# Reading a Thioesterase Surface, One Substitution at a Time

How does a small antibody domain hold a surface that is greasy in one place and charged in the next? The site here mixes proline, leucine and isoleucine with acidic and basic side chains, and it includes a strand whose backbone can hydrogen-bond to a partner. A binder must cover the greasy parts, match the charges, and leave few polar groups unsatisfied.

The target is a PaaI family thioesterase from Hwanghaeella grinnelliae. The binder is a nanobody, a single antibody domain that makes contact mainly through three loops, CDR1, CDR2 and CDR3. Every structure and every binding effect described here is computed; nothing was measured at the bench.

Target sequence: MEADKEPLDGSLYPYQELLGYEIAEWEQGRCRVTMPIRDCHTNRHGIPHGGVYASLLDTAMGFAGSYSPPGEEKRFAMTLSLTTNFLSRPKGLVLQAEANVNGGGRNTFFCEGSIVDETGEVIATGIGTFRLRRSKSA

Starting nanobody: QVQLQESGGGLVQAGGSLRLSCAVSGIDISKYIIYWYRQAPGKQRELVAIIDTGGHIRYADSAKGRFTISRDNTKNTVYLQMDNLKPEDTAVYYCNAQRGLYSYWGQGTQVTVSS

Predicted structure:
């Protein structure tokens, strides 16, 4: 197993492990997060809670604006605001959140994002504002 | 080098059973989300079953009650048991292992169900 094939995003976060999401694509200004739906995500009607959608959008947007290439100083995003619209329930088994940076300055960035499932059903959309910070304990 | 090799496909009569295997080398499958997909001629590839890193399993509606995904970490192999097969199950079946930025596919195994 080659080390350069491991995820770059610190896949050991306890919240990531709890929810079961993965960072599937990550580059400057863009991130895609995938998550198979689990029973623990759903309400009593079998529909994922809106908070789960918000968690995926927040994660994808924060990573989109805080891309840290290997060998470079780590950067972190702090969420300042997140607004979500819940459009539909999933038809499939896997949620995919995609986020793109669409504005910002040196220490603040703005994102838009959406969640679709693997069947193409649009589940949620969102916008967010984030502060970019550098690691103090590097 | 990472390799995924499906096997166990073939021709079977409707109502019959097949067990597909996905033998994996070069990665530890216990750390990967494993998907089974299928693709019939002229159709889009569709997701059939999932077993994730936490052991959580999901099936597409077309597979529920008939297909069973399982994993043997000591053999680094994933299985798809397919029972009560129907002609509409005819497809090439693929396994996929995904972890973060890494996604590996097998070459596929043909399943043909005759009426």
């Amino acid at each position: 197993m080659e080390a350069d094939k491991e995820p770059l995003d610190g896949s050991l976060y306890p919240y990531q492990e709890l929810l079961g999401y993965e960072i599937a694509e990550w580059e400057q200004g863009r991130c895609r997060v995938t998550m198979p739906i689990r029973d623990c995500h759903t309400n009593r009607h079998g529909i994922p809670h809106g908070g789960v959608y918000a968690s995926l959008l927040d994660t994808a947007m924060g990573f989109a604006g805080s891309y840290s290439p290997p060998g470079e100083e780590k950067r972190f995003a702090m969420t300042l605001s997140l607004t979500t619209n819940f459009l539909s329930r999933p038809k499939g088994l896997v949620l995919q959140a995609e986020a793109n940076v669409n504005g910002g300055g040196r220490n603040t960035f703005f994102c838009e994002g959406s969640i679709v499932d693997e069947t193409g059903e649009v589940i949620a959309t969102g916008i967010g504002t984030f502060r970019l910070r550098r690691s103090k304990s590097a | 080098q990472v390799q995924l090799q499906e096997s166990g496909g073939g021709l079977v009569q409707a109502g019959g059973s097949l067990r597909l295997s996905c033998a994996v080398s070069g990665i530890d499958i216990s750390k990967y989300i494993i998907y089974w997909y299928r693709q019939a001629p002229g159709k889009q590839r569709e997701l059939v079953a999932i077993i994730d890193t936490g052991g959580h399993i999901r099936y597409a509606d077309s597979a529920k009650g008939r297909f069973t995904i399982s994993r043997d970490n000591t053999k680094n192999t994933v299985y798809l048991q397919m029972d009560n097969l129907k002609p509409e199950d005819t497809a090439v079946y693929y396994c996929n292992a995904q972890r973060g930025l890494y996604s590996y596919w097998g070459q596929g195994t043909q399943v043909t169900v005759s009426s």

Numbering is sequential along each chain. The working design is the best nanobody so far; each variant is compared with it and replaces it only if predicted to bind better.

## Y to K at position 35, with R to Q at position 58

Problem: Y35 sits in CDR1 and R58 in CDR2. Is this pair a neutral change as far as binding goes?

Solution: No, it's predicted to be strongly detrimental, and the working design stays. The binder's Y35 only grazes the target's P36 and V94. R58 does more: it hydrogen-bonds to the backbone of I37 and R38, lies against L93, and forms a salt bridge with D39. The variant gives no reliable model of the complex, so its new contacts can't be read. Glutamine's lack of charge would cost the salt bridge, but lysine at 35 may be equally to blame.

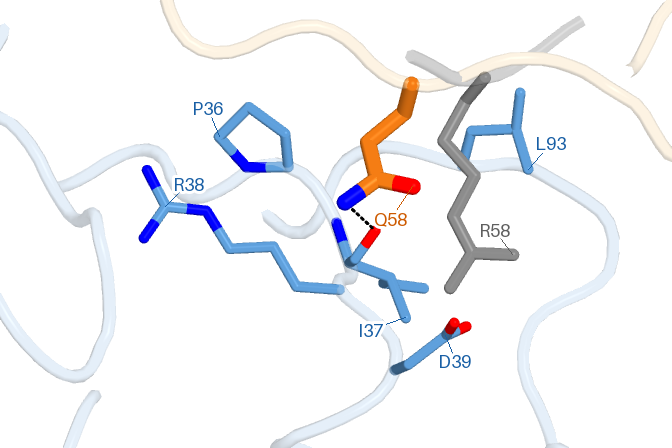
R to Q at position 58, near target residues P36, I37, R38, D39 and L93, with the old side chain gray, the new one orange and the target blue. Each close-up shows one of several predicted models, with close polar atoms joined by dashes; a bond that most other predictions lack is treated as absent in the text.

## R to N at position 99, with L to G at position 101

Problem: Both residues are in CDR3. Predict the direction in which this pair shifts affinity for the target.

Solution: Sharply downward; affinity likely drops, and the working design is kept. The binder's R99 forms a salt bridge with the target's E6. L101 covers L8, A24 and E25, while its backbone hydrogen-bonds to that of I23. Again no dependable pose emerges. Asparagine has no charge to offer E6 and glycine has no side chain to cover anything, so either loss could plausibly contribute.

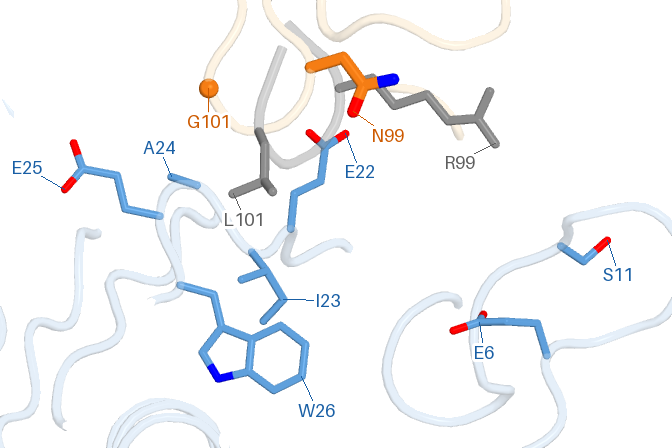
L to G at position 101 and R to N at position 99, near target residues E6, I23, A24 and E25.

## H to Y at position 56

Problem: Position 56 is in CDR2. Does this substitution strengthen or weaken the complex with the target?

Solution: It is predicted to do neither, so H56 stays for now. The binder's histidine rests on the target's R38, and tyrosine does the same. Elsewhere, R58 loses its hydrogen bond to the backbone of R38, and L101 loses touch with L8. The likely reason for the small effect is that one flat aromatic ring replaces another.

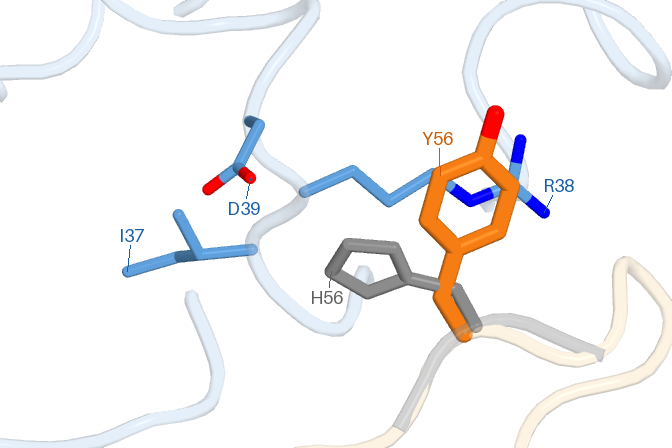
H to Y at position 56, near target residues I37, R38 and D39.

## Y to F at position 104

Problem: Y104 lies late in CDR3. Label this variant as gain, loss, or neutral with respect to binding.

Solution: Neutral, by prediction, and the working design doesn't change. The binder's tyrosine has only a glancing contact with the target's K5; phenylalanine settles against A3 instead. The hydroxyl that disappears was making no hydrogen bond to the target, which probably explains why it isn't missed.

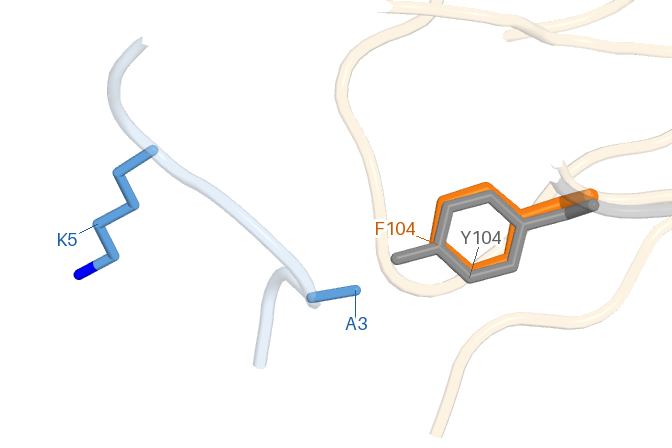
Y to F at position 104, near target residues A3 and K5.

## R to G at position 99, with Y to F at position 102

Problem: Here are two more CDR3 substitutions. Sort the pair into one of three bins: stronger binder, weaker binder, or no change.

Solution: Weaker binder, by a large predicted margin; the working design holds. In it, R99 pairs with the target's E6, and Y102 covers K5, E6 and P7 while its side chain hydrogen-bonds to the backbone of E6. The variant has no trustworthy pose. Glycine removes the charge and phenylalanine the hydroxyl, so both links to E6 are at risk, but the pair can't tell us which matters more.

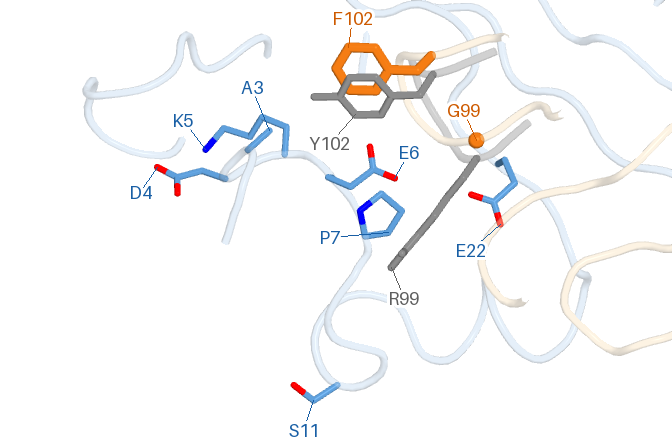
Y to F at position 102 and R to G at position 99, near target residues K5, E6, P7 and E22.

## G to K at position 100

Problem: G100 is in the middle of CDR3. Where does this variant land relative to the working design?

Solution: Far below it, by prediction, so glycine remains. G100 has no side chain; its backbone hydrogen-bonds to the target's E22. With lysine, the model no longer settles on a credible complex. A long, charged side chain is probably hard to fit where the loop lies this close to the target.

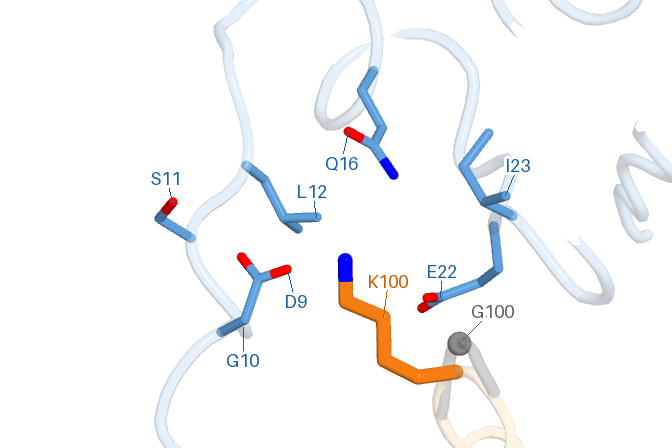
G to K at position 100, near target residues L12, Q16, E22 and I23.

## H to Y at position 56, with R to S at position 58

Problem: The tyrosine at 56 returns, now with serine at 58. Is this pair a neutral change as far as binding goes?

Solution: No, it's predicted to be beneficial, and both substitutions enter the working design. Y56 still rests on the target's R38. S58 keeps a hydrogen bond to the backbone of I37 and contact with L93, but gives up the salt bridge with D39. Since tyrosine alone changed little, the gain seems to need serine. One possible reason is that it takes a positive charge away from the target's own R38.

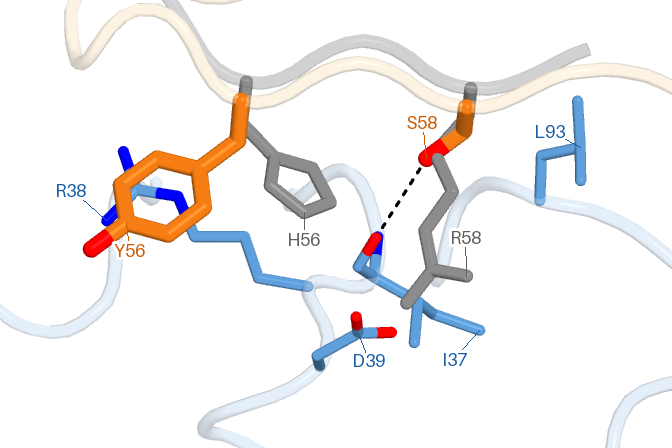
R to S at position 58 and H to Y at position 56, near target residues I37, R38, D39 and L93.

## Y to A at position 56, with R to Y at position 99

Problem: One substitution is in CDR2, the other in CDR3. Predict the direction in which the pair shifts affinity for the target.

Solution: Steeply downward; affinity likely drops, and the working design survives intact. Its Y56 lies on the target's R38, while R99 now only brushes E22. The variant yields no reliable pose. Alanine is too small to replace the ring's coverage of R38, which may be part of the trouble, but the share due to position 99 is unknown.

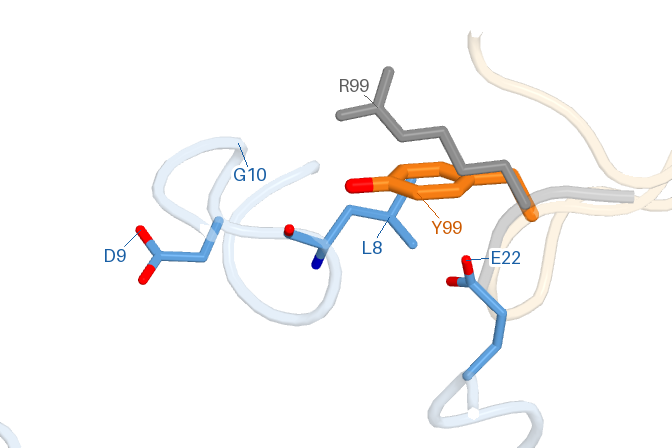
R to Y at position 99, laid onto the earlier design's pose, near target residues L8, D9, G10 and E22.

## S to R at position 58, with G to A at position 100

Problem: Arginine goes back in at 58, and CDR3 gains a single methyl group. Does this pair strengthen or weaken the complex with the target?

Solution: It is predicted to weaken it greatly, so S58 and G100 stay. The contacts don't explain why. R58 keeps the hydrogen bond to the backbone of the target's I37 and still touches L93, adding I37 itself. A100 keeps the backbone hydrogen bond to E22. Neither substitution can be singled out.

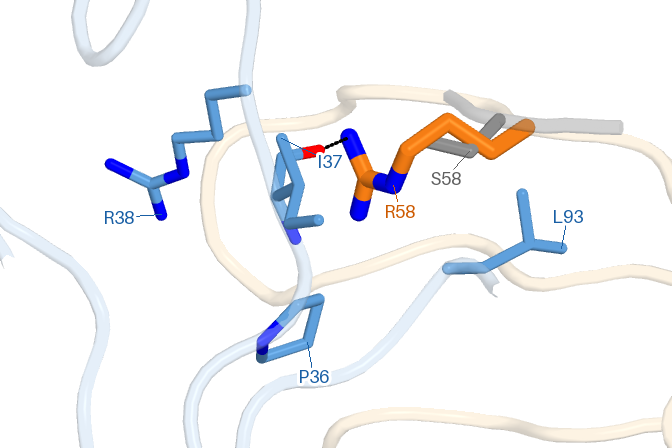
S to R at position 58, near target residues P36, I37, R38 and L93.

## I to Y at position 50

Problem: I50 is in CDR2. Label this variant as gain, loss, or neutral with respect to binding.

Solution: Loss, and a large one by prediction; isoleucine stays. The binder's I50 nestles against the target's P36 and L93, a greasy contact between greasy residues. With tyrosine, no pose can be trusted. The larger, more polar side chain probably doesn't suit the space that isoleucine fills.

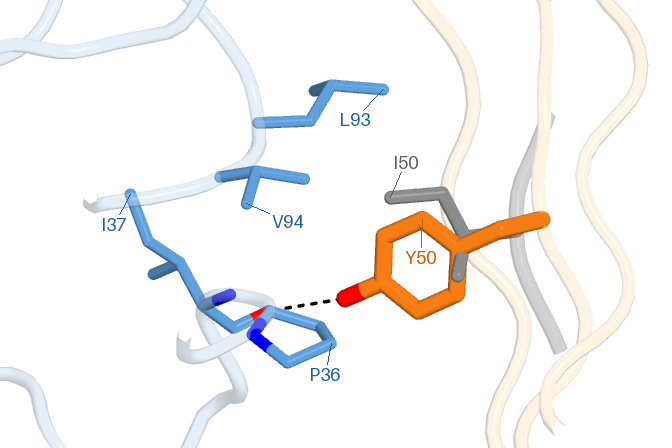
I to Y at position 50, near target residues P36, I37, L93 and V94.

## T to K at position 53, with Y to N at position 102

Problem: CDR2 gains a charge and CDR3 loses a ring. Sort the pair into one of three bins: stronger binder, weaker binder, or no change.

Solution: Stronger binder, by prediction, and both substitutions are carried forward. T53 had only a faint contact with the target's R38; K53 forms a salt bridge with E22. Y102 had covered A3 and K5, whereas N102 just grazes K5. Q98 also gains a hydrogen bond to T34. The new pairing of opposite charges is a plausible source of the gain, though the two substitutions were never separated.

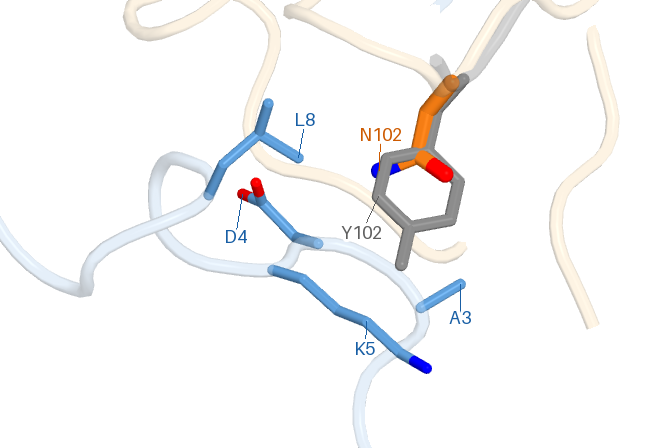
Y to N at position 102, near target residues A3, D4, K5 and L8.

## G to N at position 100

Problem: Position 100 comes up again, this time with a short, uncharged amide. Where does this variant land relative to the working design?

Solution: Above it, by prediction, and N100 joins the working design. Glycine offered only its backbone hydrogen bond to the target's E22. Asparagine keeps that and adds side-chain hydrogen bonds to Q16 and to the backbone of I23, plus contact with L8 and I23. Q98 loses its bond to T34. The new polar contacts likely outweigh that loss.

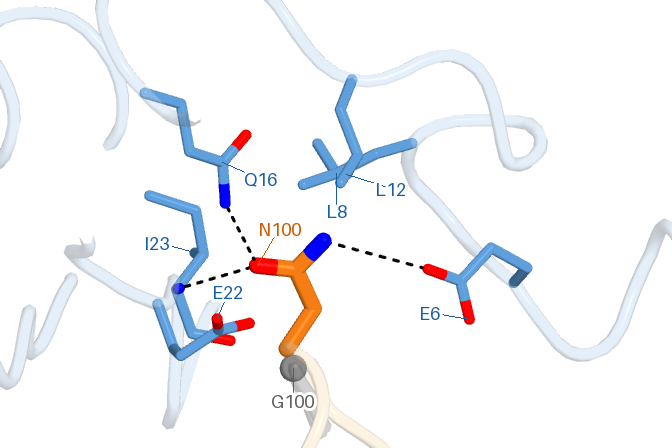
G to N at position 100, near target residues L8, L12, Q16, E22 and I23.

## N to S at position 100, with L to I at position 101

Problem: Two neighbours in CDR3 change together. Is this pair a neutral change as far as binding goes?

Solution: No, it's predicted to be strongly detrimental, so N100 and L101 remain. S100 keeps its hydrogen bonds to the target's E22 and I23 but loses the one to Q16, and it touches P7 rather than L8 and I23. I101 keeps the backbone pairing with I23 while trading P7 and E25 for L8. Serine's shorter reach may explain the lost Q16 bond, but the blame can't be divided.

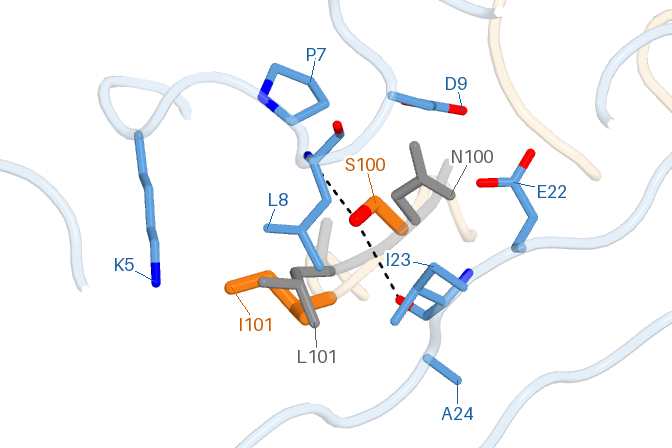
N to S at position 100 and L to I at position 101, near target residues P7, L8, E22 and I23.

## Y to F at position 59, with N to Q at position 100

Problem: A hydroxyl goes from CDR2, and the amide at 100 moves out by one carbon. Predict the direction in which the pair shifts affinity for the target.

Solution: Neither direction; affinity likely stays about the same, and the working design is unchanged. Position 59 merely skims the target's L93 with either ring. Q100 retains every hydrogen bond that N100 made, to Q16, E22 and I23, and also reaches L12. Keeping the amide probably keeps the binding.

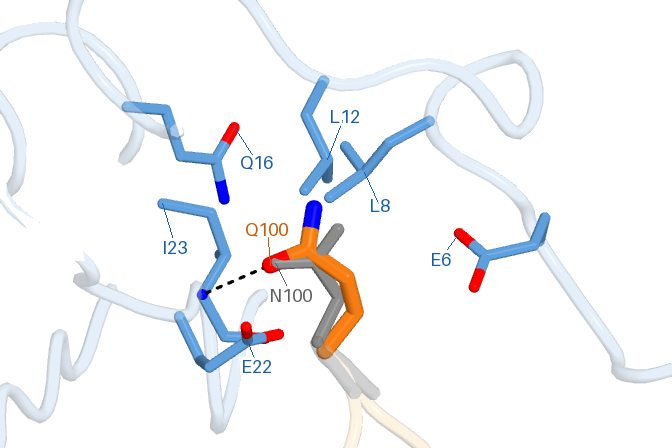
N to Q at position 100, near target residues L8, L12, Q16, E22 and I23.

## Y to H at position 56, with L to V at position 101

Problem: Histidine returns at 56 while a CDR3 side chain is trimmed. Does this pair strengthen or weaken the complex with the target?

Solution: It is predicted to do neither, and the working design stands. H56 covers the target's R38 just as Y56 does. V101 shifts from P7 and E25 to K5, yet its backbone still pairs with I23. Both positions keep their general character, aromatic at one and greasy at the other, which fits the small effect.

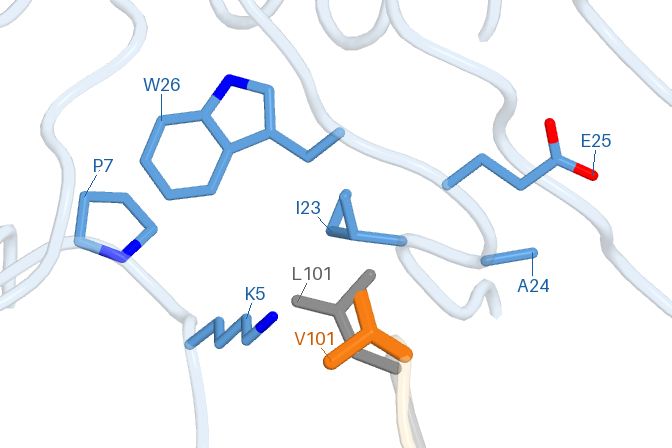
L to V at position 101, near target residues K5, P7, I23 and E25.

## I to Y at position 33, with N to H at position 102

Problem: CDR1 and CDR3 each receive a ring. Label this variant as gain, loss, or neutral with respect to binding.

Solution: Neutral, by prediction, so neither substitution is adopted. Y33 keeps I33's contact with the target's E22 and P36, and adds contact with G20 and a hydrogen bond to its backbone. H102 hydrogen-bonds to E6, which N102 scarcely met. The contacts don't show why these additions bring no benefit.

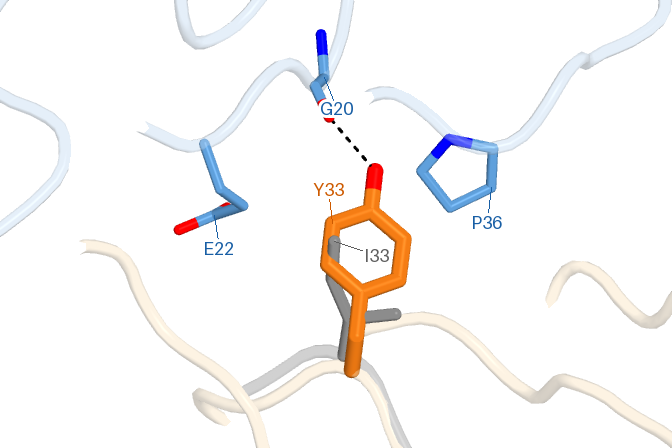
I to Y at position 33, near target residues G20, E22 and P36.

## N to I at position 100

Problem: The amide gives way to a greasy, branched side chain. Sort this substitution into one of three bins: stronger binder, weaker binder, or no change.

Solution: Weaker binder, by a wide predicted margin; N100 stays. I100 still touches the target's L8, and its backbone still bonds to E22. What vanishes is the side chain's hydrogen bonding to Q16 and to the backbone of I23. Isoleucine has no polar group to make those bonds, which is the likely cause.

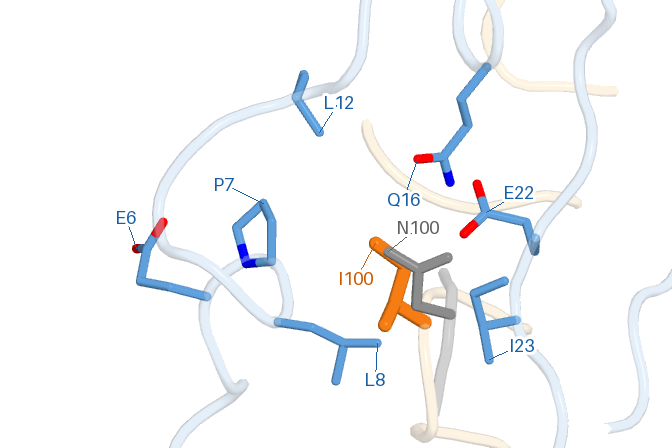
N to I at position 100, near target residues L8, Q16, E22 and I23.

## Y to L at position 35, with I to S at position 50

Problem: One substitution is in CDR1, the other in CDR2. Where does this variant land relative to the working design?

Solution: Far below it, by prediction, and the working design is kept. I50 covers the target's P36 and L93, while Y35 barely meets P36 and V94. No credible pose results. Serine is small and polar, a poor stand-in for isoleucine against greasy neighbours, though leucine at 35 may also do harm.

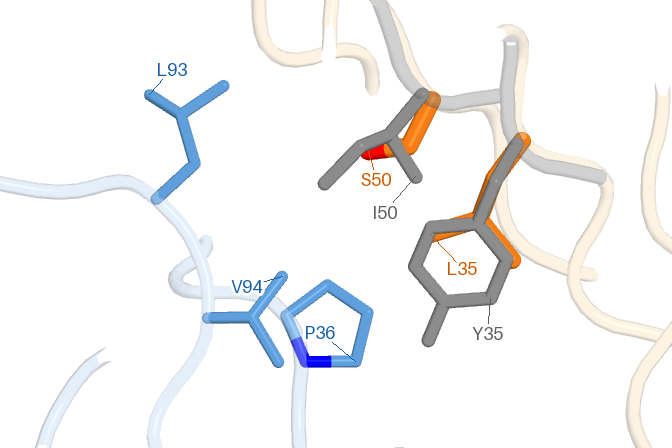
I to S at position 50 and Y to L at position 35, near target residues P36, L93 and V94.

## The design that remains

The overall best is the working design with Y56, S58, K53, N102 and N100, predicted to bind far better than the starting nanobody.

Final nanobody: QVQLQESGGGLVQAGGSLRLSCAVSGIDISKYIIYWYRQAPGKQRELVAIIDKGGYISYADSAKGRFTISRDNTKNTVYLQMDNLKPEDTAVYYCNAQRNLNSYWGQGTQVTVSS

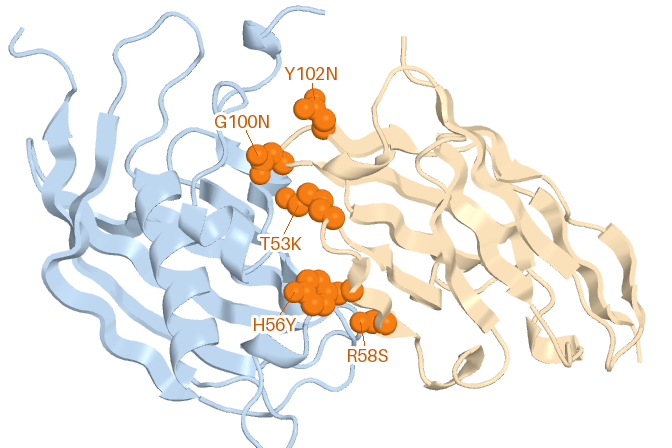
The whole final complex, with the target pale blue, the binder pale orange, and the side chains that differ from the start shown as orange spheres.

## What this target wants from a binder

The predictions favor an amide at position 100. Asparagine and glutamine both reach the target's Q16 and the backbone of I23; lysine and isoleucine, each tried alone, look costly. Alanine and serine also fared badly there, but in company.

At position 50, keep a greasy side chain of isoleucine's size against P36 and L93. At 101, leucine or valine seems to serve, with the backbone paired to I23; glycine and isoleucine appeared only in failed pairs. At 56, an aromatic ring over R38 is favored, tyrosine or histidine alike.

Charge needs placing with care. Lysine at 53 can pair with E22, though its benefit was never isolated. D52 forms a salt bridge with R38 and was never varied. At 58, small, polar serine is favored over arginine, with some doubt because other positions changed too. Y35 and R99 are best left alone: every replacement failed, but always alongside another substitution.

Positions 33, 102 and 104 look more forgiving. Extra contacts there brought no predicted gain, a reminder that a fuller interface isn't always a stronger one.